Mutating a Minibinder Against a Bacterial GAF Domain

The target was a bacterial GAF domain-containing protein.

Target sequence: MNRYAELLEEVRGILGRENRAEDKMQGVASLLHDNVEGFDCVAFFLLEPDHRRQLLLGPQAGEGIDPGSLVVGQGICGQVAEHGISIVVDDVTEELNYVTGHPNTRSEMVLPIYRSGQVEAELDINSFRLARFGSDDRMFLEEVCLLLTDQV

Starting minibinder sequence: DKEEQKLIKEIVDVIKEIAEEKDEEKREEKEEELDELAEELNREFGFKVVKPLKKDGIFYFSFKNPKGVWYSFFRRQ

Folding the sequences together gives this model.
Amino acid sequence: MNRYAELLEEVRGILGRENRAEDKMQGVASLLHDNVEGFDCVAFFLLEPDHRRQLLLGPQAGEGIDPGSLVVGQGICGQVAEHGISIVVDDVTEELNYVTGHPNTRSEMVLPIYRSGQVEAELDINSFRLARFGSDDRMFLEEVCLLLTDQV
Amino acid sequence: DKEEQKLIKEIVDVIKEIAEEKDEEKREEKEEELDELAEELNREFGFKVVKPLKKDGIFYFSFKNPKGVWYSFFRRQ
């Protein structure tokens, strides 16, 4: 069983042990940061409950981020919330709509997480390395977010 | 760019329909529509589209803009 397959089993274990969505997300964030080199800031954002116009910083692990305003439809996180697709930026200095969450970020991946067919949360991973998220990394993180379906 | 975002939305909508469609003939029709949109996205905005992939019960579709930003759709089937 390869490294990512083992981590997916650990994610399943967290989801089975924890009852609260916040604790599930915190466990996954800590697991990813602690076990994957180059996942330097691992954070969840939660869609604003009432008007669904903003994303609110939730559980996180690793170096803290300062995301600023996260409005649906704007920037990387806002586009993920609006379109319901993941976005990977290999070099953040080349993205016009990029709002850095950490001064040392070089690459970033943001993935949507669904509940009842709607985006309710996002997994945001900042790396201090360029192009950190190759094909295998992206598929792994997509599988993590699929396991989190209806868990957030 | 509003035109780019509109075309991205159209592609995402078609991808979601393909992922959910059970009828092979209807899915093939939607895949032809996707091909046309992908050609337009490439022609108008320089995107490169990666063919859809099914692996381990998951449907994947990705496209990349000229600046190296990847957009990916994934859905468990």

All structures and binding effects described here were predicted by computation rather than measured.

In trial 1, the Q5R/L53D/K55L/I58S variant was predicted to be a much weaker binder than the starting design, which remained the incumbent, or best design so far. On the binder's first helix, Q5 had hydrogen-bonded to target Q79 and H83, whereas the longer arginine only grazed target G73. In the binder's sheet, the small, polar S58 lost isoleucine's packing against target E143 and L146, and positions 53 and 55 lost their light touch on target M139. New salt bridges elsewhere apparently did not compensate.

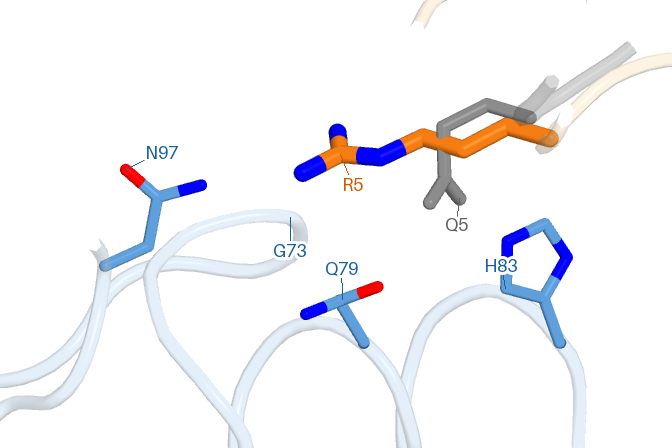
Q5R beside target G73, Q79 and H83, with the old side chain gray, the new one orange and target residues blue, as in all the close-ups. Here and below, any dashes link polar atoms that lie close in one sampled model; a bond that most other predictions lack is treated as absent in the text.

Trial 2 introduced Q5S/Y60T/V69I/F74G, and the predicted hold on the target was far looser. No reliable complex emerged, so the new contacts were unknown. Binder F74, on the third strand, had lain against target L111, P112, E142, C145 and L146, and Y60, on the second, against M139 and E142. Removing both rings plausibly stripped away much of the packing surface.

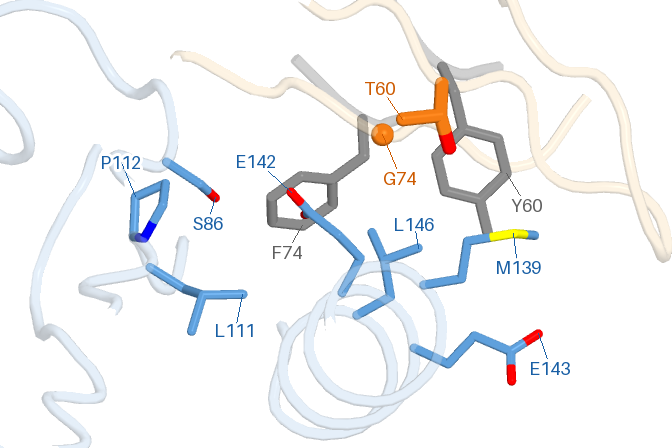
F74G and Y60T near target L111, P112, M139, E142 and L146.

In trial 3, V69T/F74K appeared in the prediction to disfavor binding strongly. On the binder's third strand, T69 exchanged packing on target V89 for a hydrogen bond to E95. K74 formed a salt bridge with target E143 but no longer reached L111, P112 or C145. Polar contacts must pay for the water they displace, and these were probably poor substitutes for nonpolar packing.

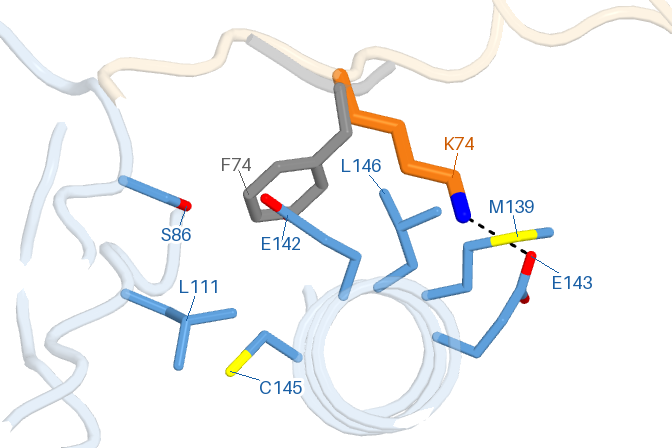
F74K among target L111, E142, E143, C145 and L146.

Relative to the incumbent, K55L/Y60D/W70F/F74P in trial 4 greatly weakened the modelled association. Binder F70 preserved tryptophan's contacts with target V88 and R138, but L55 and D60 made no lasting contact. P74 touched only target I85 and P112. Proline lacks a backbone amide hydrogen and generally suits strands poorly, while aspartate at 60 may have been repelled by target E142.

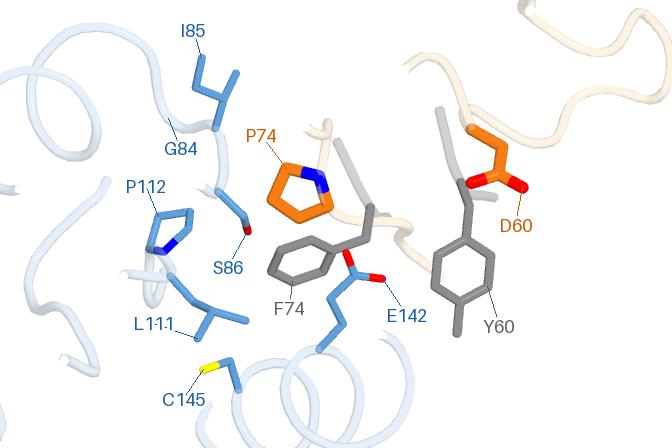
F74P and Y60D near target I85, L111, P112 and E142.

With Y71L/F74L in trial 5, the binder was predicted to hold the target far less firmly. Binder L71 still packed on target I85 and I87, but L74 retained only E142 and L146. Both replacements were hydrophobic, which suggested that the size or flat shape of a ring mattered at one or both sites.

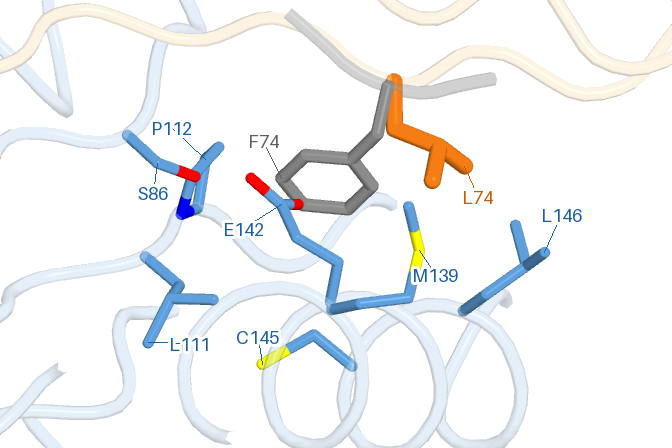
F74L beside target L111, P112, E142, C145 and L146.

The K9I/V12I/I58Y/R75Y variant of trial 6 was a much weaker binder in the prediction. In the binder's helix, I9 lost lysine's packing on target H83, although I12 reached both H83 and I85. Neither new tyrosine found a stable partner, and binder Q5 lost its hydrogen bonds to target Q79 and H83. The added bulk may have shifted the helix.

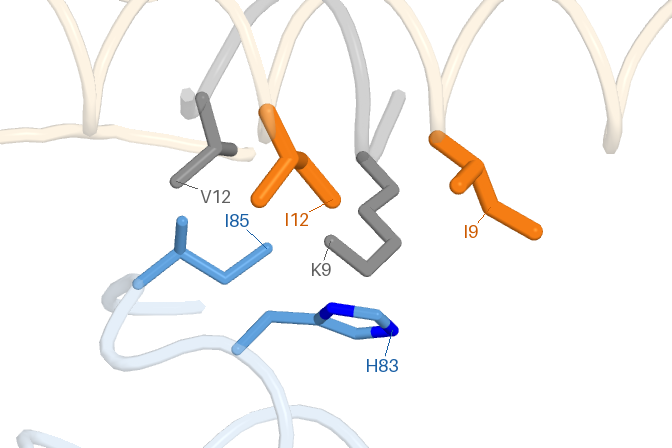
V12I and K9I beside target H83 and I85.

Trial 7 introduced K16D/Y60E, and the computed hold was far looser. Binder K16 had donated a hydrogen bond to the backbone of target H83, which aspartate's short, acidic side chain could not do. E60 lost the packing on target M139 and E142, and probably fared badly as a negative charge beside an acidic helix.

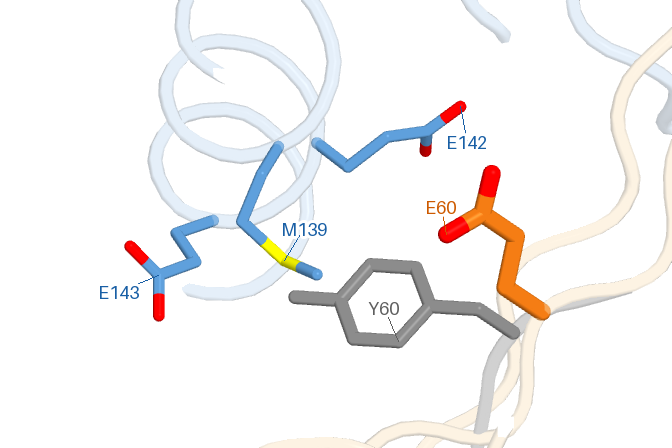
Y60E near target M139, E142 and E143.

In trial 8, K9E/F63Y was predicted to disfavor binding strongly. Binder Y63 brushed target I85 just as phenylalanine had. E9 still packed on target H83 but placed a negative charge near E82, and the hydrogen bond from binder K16 disappeared. Repulsion was the likelier explanation, although the two mutations were not separated.

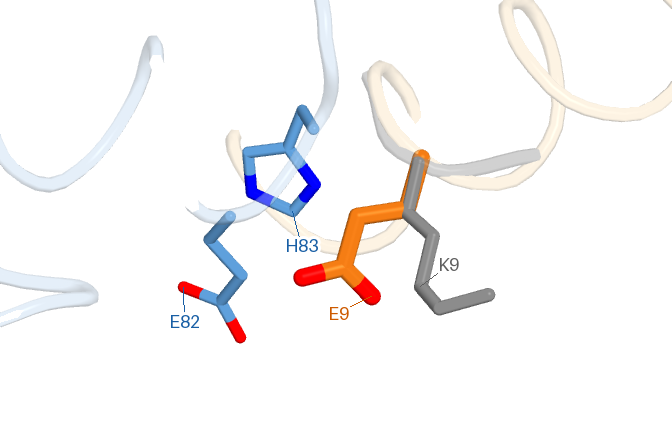
K9E beside target E82 and H83.

Against the incumbent, K16N/K55V/I58N/V69I in trial 9 sharply weakened the predicted association. The binder had no dependable placement, so contacts could not explain the result. Asparagine may have been too short to reach the target H83 backbone from position 16, and too polar to replace binder I58 against target L146.

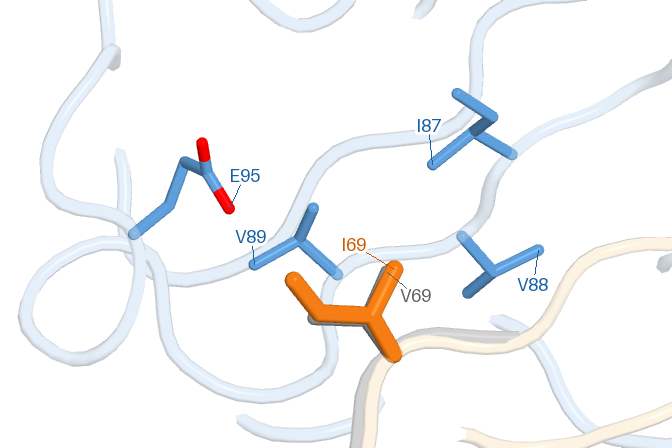
V69I near target I87, V88, V89 and E95.

With K16R/W70E in trial 10, the binder was predicted to hold the target more firmly. Binder R16 kept the hydrogen bond to the target H83 backbone. E70 preserved the backbone pairing with target V88 and replaced tryptophan's packing on V88 and R138 with a salt bridge to R138. Binder Y71 also gained a hydrogen bond to target Q79, though I58 and F74 lost some packing. Charge complementarity at R138 was a plausible cause, but neither mutation was tested alone. Both were carried forward in the new incumbent.

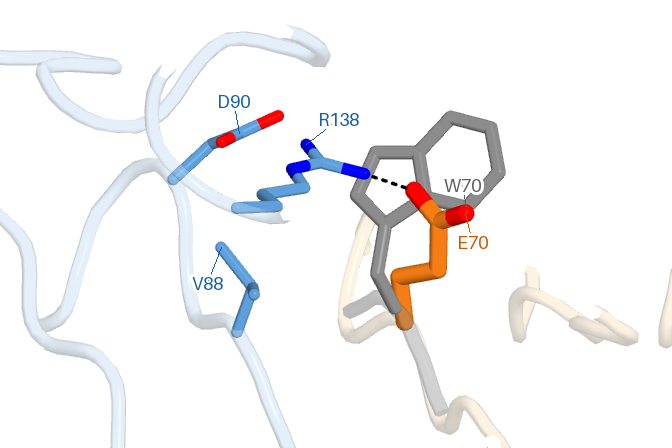
W70E beside target V88, D90 and R138.

In trial 11, the V12T/R16I/F73Y/R76K variant was predicted to be a weaker binder than this incumbent. Binder T12 and Y73 maintained the packing on target I85. However, I16 could not hydrogen-bond to the target H83 backbone, and K76, though still positive, lost arginine's salt bridge to target E143. These polar losses offered the simplest explanation.

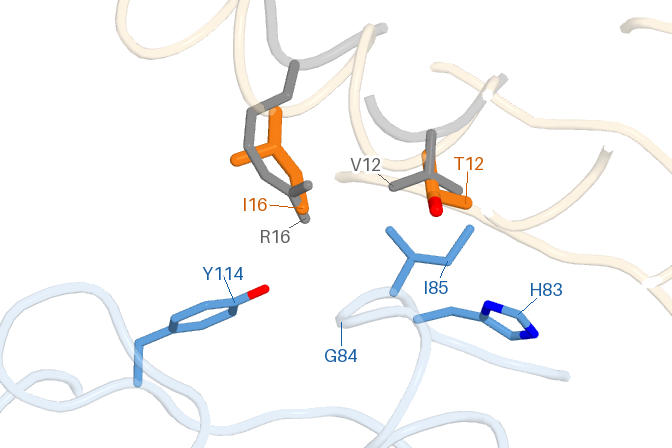
R16I and V12T near target H83, G84, I85 and Y114.

Trial 12 introduced K9H/E70H, and the modelled hold was looser. Binder H9 gained packing and a hydrogen bond with target H83, but binder Q5 and I8 lost contacts with that same residue. H70 hydrogen-bonded to target D90 and gave up the salt bridge to R138. A largely neutral histidine probably complemented this site less well than glutamate.

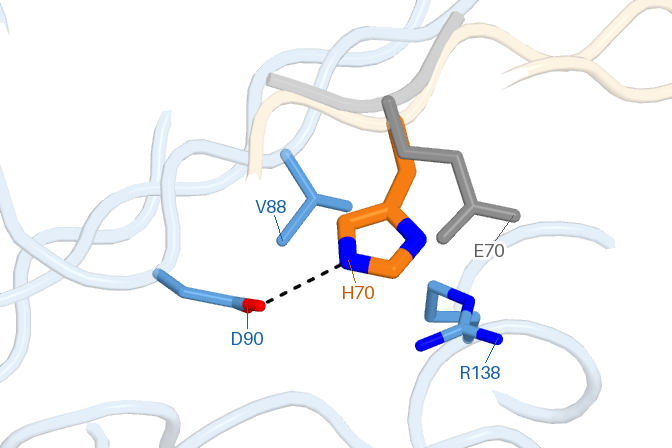
E70H beside target V88, D90 and R138.

In trial 13, I8S/I58F/E70D/F74R was computed to disfavor binding strongly, and no credible complex was found. The mutations removed binder I8, which had packed on target H83, and F74, which in this incumbent rested on target M139, E142 and E143. Aspartate kept the charge at 70 with a shorter reach, but its own effect could not be judged.

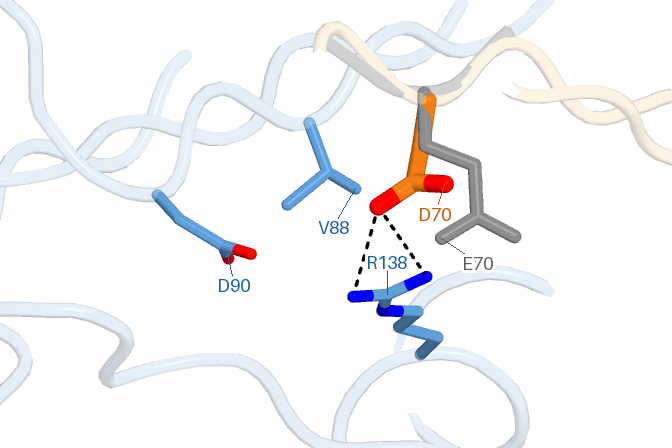
E70D near target V88, D90 and R138.

Relative to the incumbent, K9Q/R16N/I58Y/E70W in trial 14 greatly weakened the predicted association. Binder Q9 hydrogen-bonded to target H83, and Y58 packed on L146. However, N16 lost its hold on the target backbone, W70 bonded to D90 in place of the R138 salt bridge, and binder Y71 parted from target Q79. Undoing both mutations of trial 10 probably outweighed any gains.

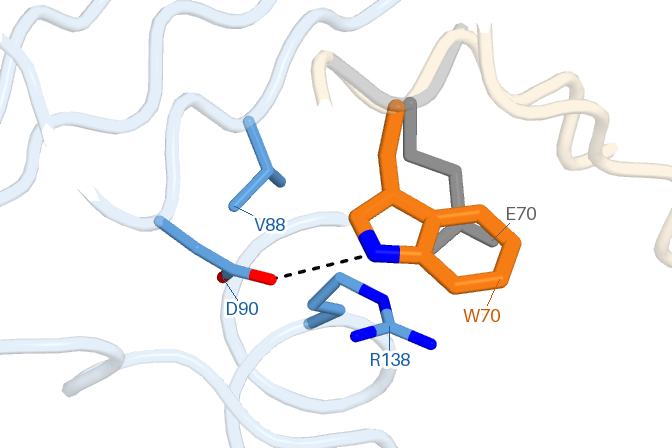
E70W beside target V88, D90 and R138.

With D1G/K9Q/E20A/R75Q in trial 15, the binder was predicted to hold the target more firmly. Binder positions 1, 20 and 75 had no stable target contact before or after. Where K9 had only grazed target H83, Q9 packed on it and formed a hydrogen bond, this time with R16 and E70 in place. A neutral amide seemed well suited to a site beside both H83 and the acidic E82, although the other mutations may have helped indirectly. All four entered the new incumbent.

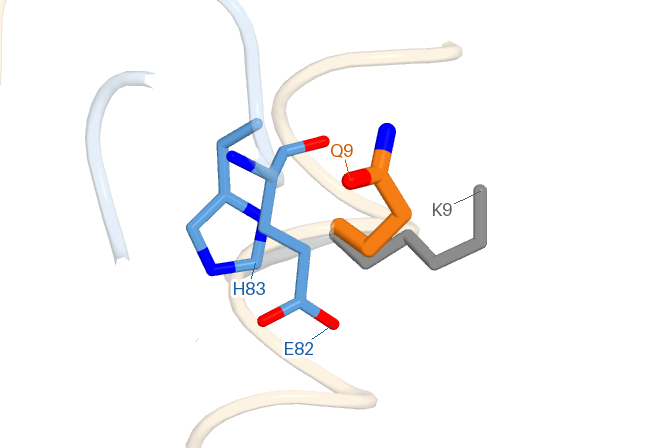
K9Q beside target E82 and H83.

The Q5M/I8A/Y71A/F74M variant of trial 16 was predicted to be a much weaker binder than the incumbent, and yielded no trustworthy arrangement. Binder Q5 and Y71 had both hydrogen-bonded to target Q79, which neither replacement could be expected to do. The alanines also removed surface that had covered target H83, I85 and I87, and flexible methionine replaced the ring at 74. Several supports were probably lost together.

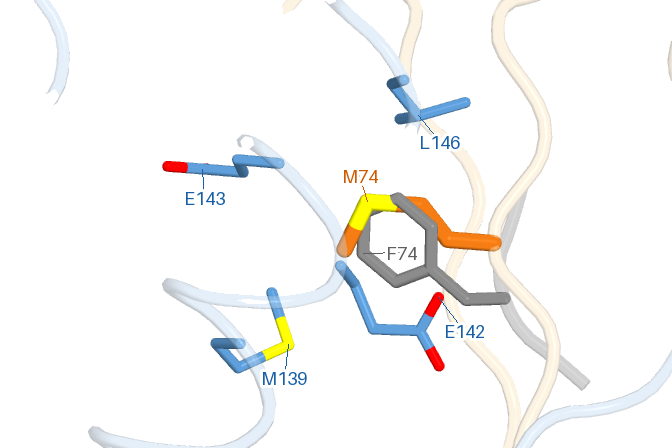
F74M near target M139, E142, E143 and L146.

Trial 17 introduced V12G/V69T, and the predicted hold was far looser. Binder G12 lost valine's packing on target I85, and T69 again traded target V89 for a hydrogen bond to E95. Binder R16 also lost its hydrogen bonds to target Y114 and the backbone of H83 and G84. Glycine may have loosened the helix carrying this arginine.

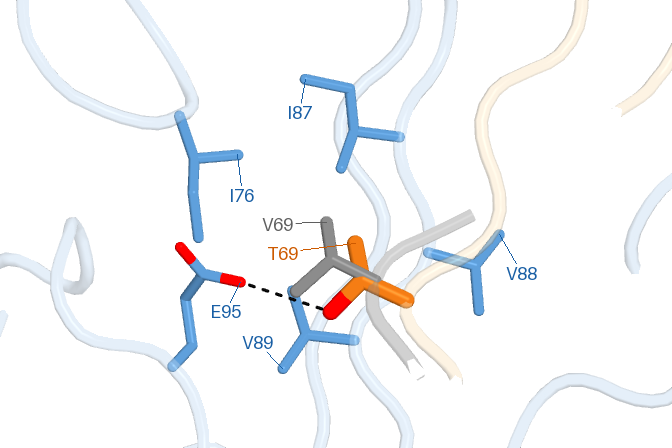
V69T near target I87, V88, V89 and E95.

The best design overall was that of trial 15, which differed from the start by D1G/K9Q/K16R/E20A/W70E/R75Q and had a confidently predicted interface.

Final sequence: GKEEQKLIQEIVDVIREIAAEKDEEKREEKEEELDELAEELNREFGFKVVKPLKKDGIFYFSFKNPKGVEYSFFQRQ

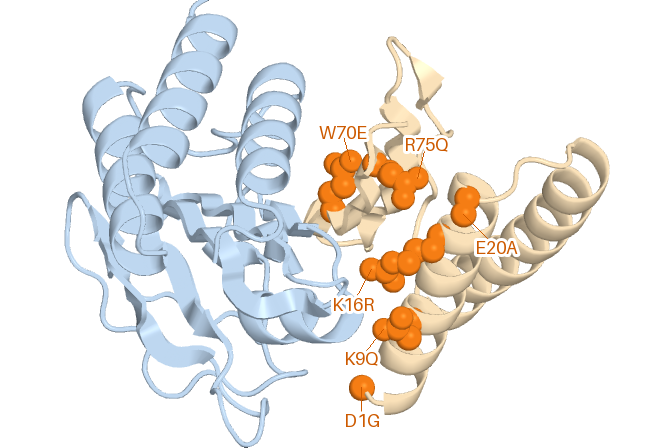
The whole final complex, with the target pale blue, the binder pale orange and side chains that differ from the start as orange spheres.

For this target, the predictions favored a binder strand paired through its backbone, from positions 70 and 72, with target V88 and S86. Around it they favored nonpolar packing: valine at 69 against target V89, and V12, F63, Y71 and F73 over I85, with Y71 also reaching I87 and Q79. Aromatic rings at 60 and 74 covered the target helix bearing M139 and E142. Every variant replacing either ring was predicted to bind far worse, though each carried other mutations too.

The favored polar groups had specific partners on the target: glutamines at 5 and 9 for Q79 and H83, with I8 packing alongside, a long donor such as arginine at 16 for the H83 and G84 backbone and Y114, glutamate at 70 for R138, and arginine at 76 for E143. The predictions argued against acids at 9 and 60, near target E82 and E142, against short or nonpolar residues at 16, against glycine at 12, and against exchanging the packing at 69 and 74 for polar contacts.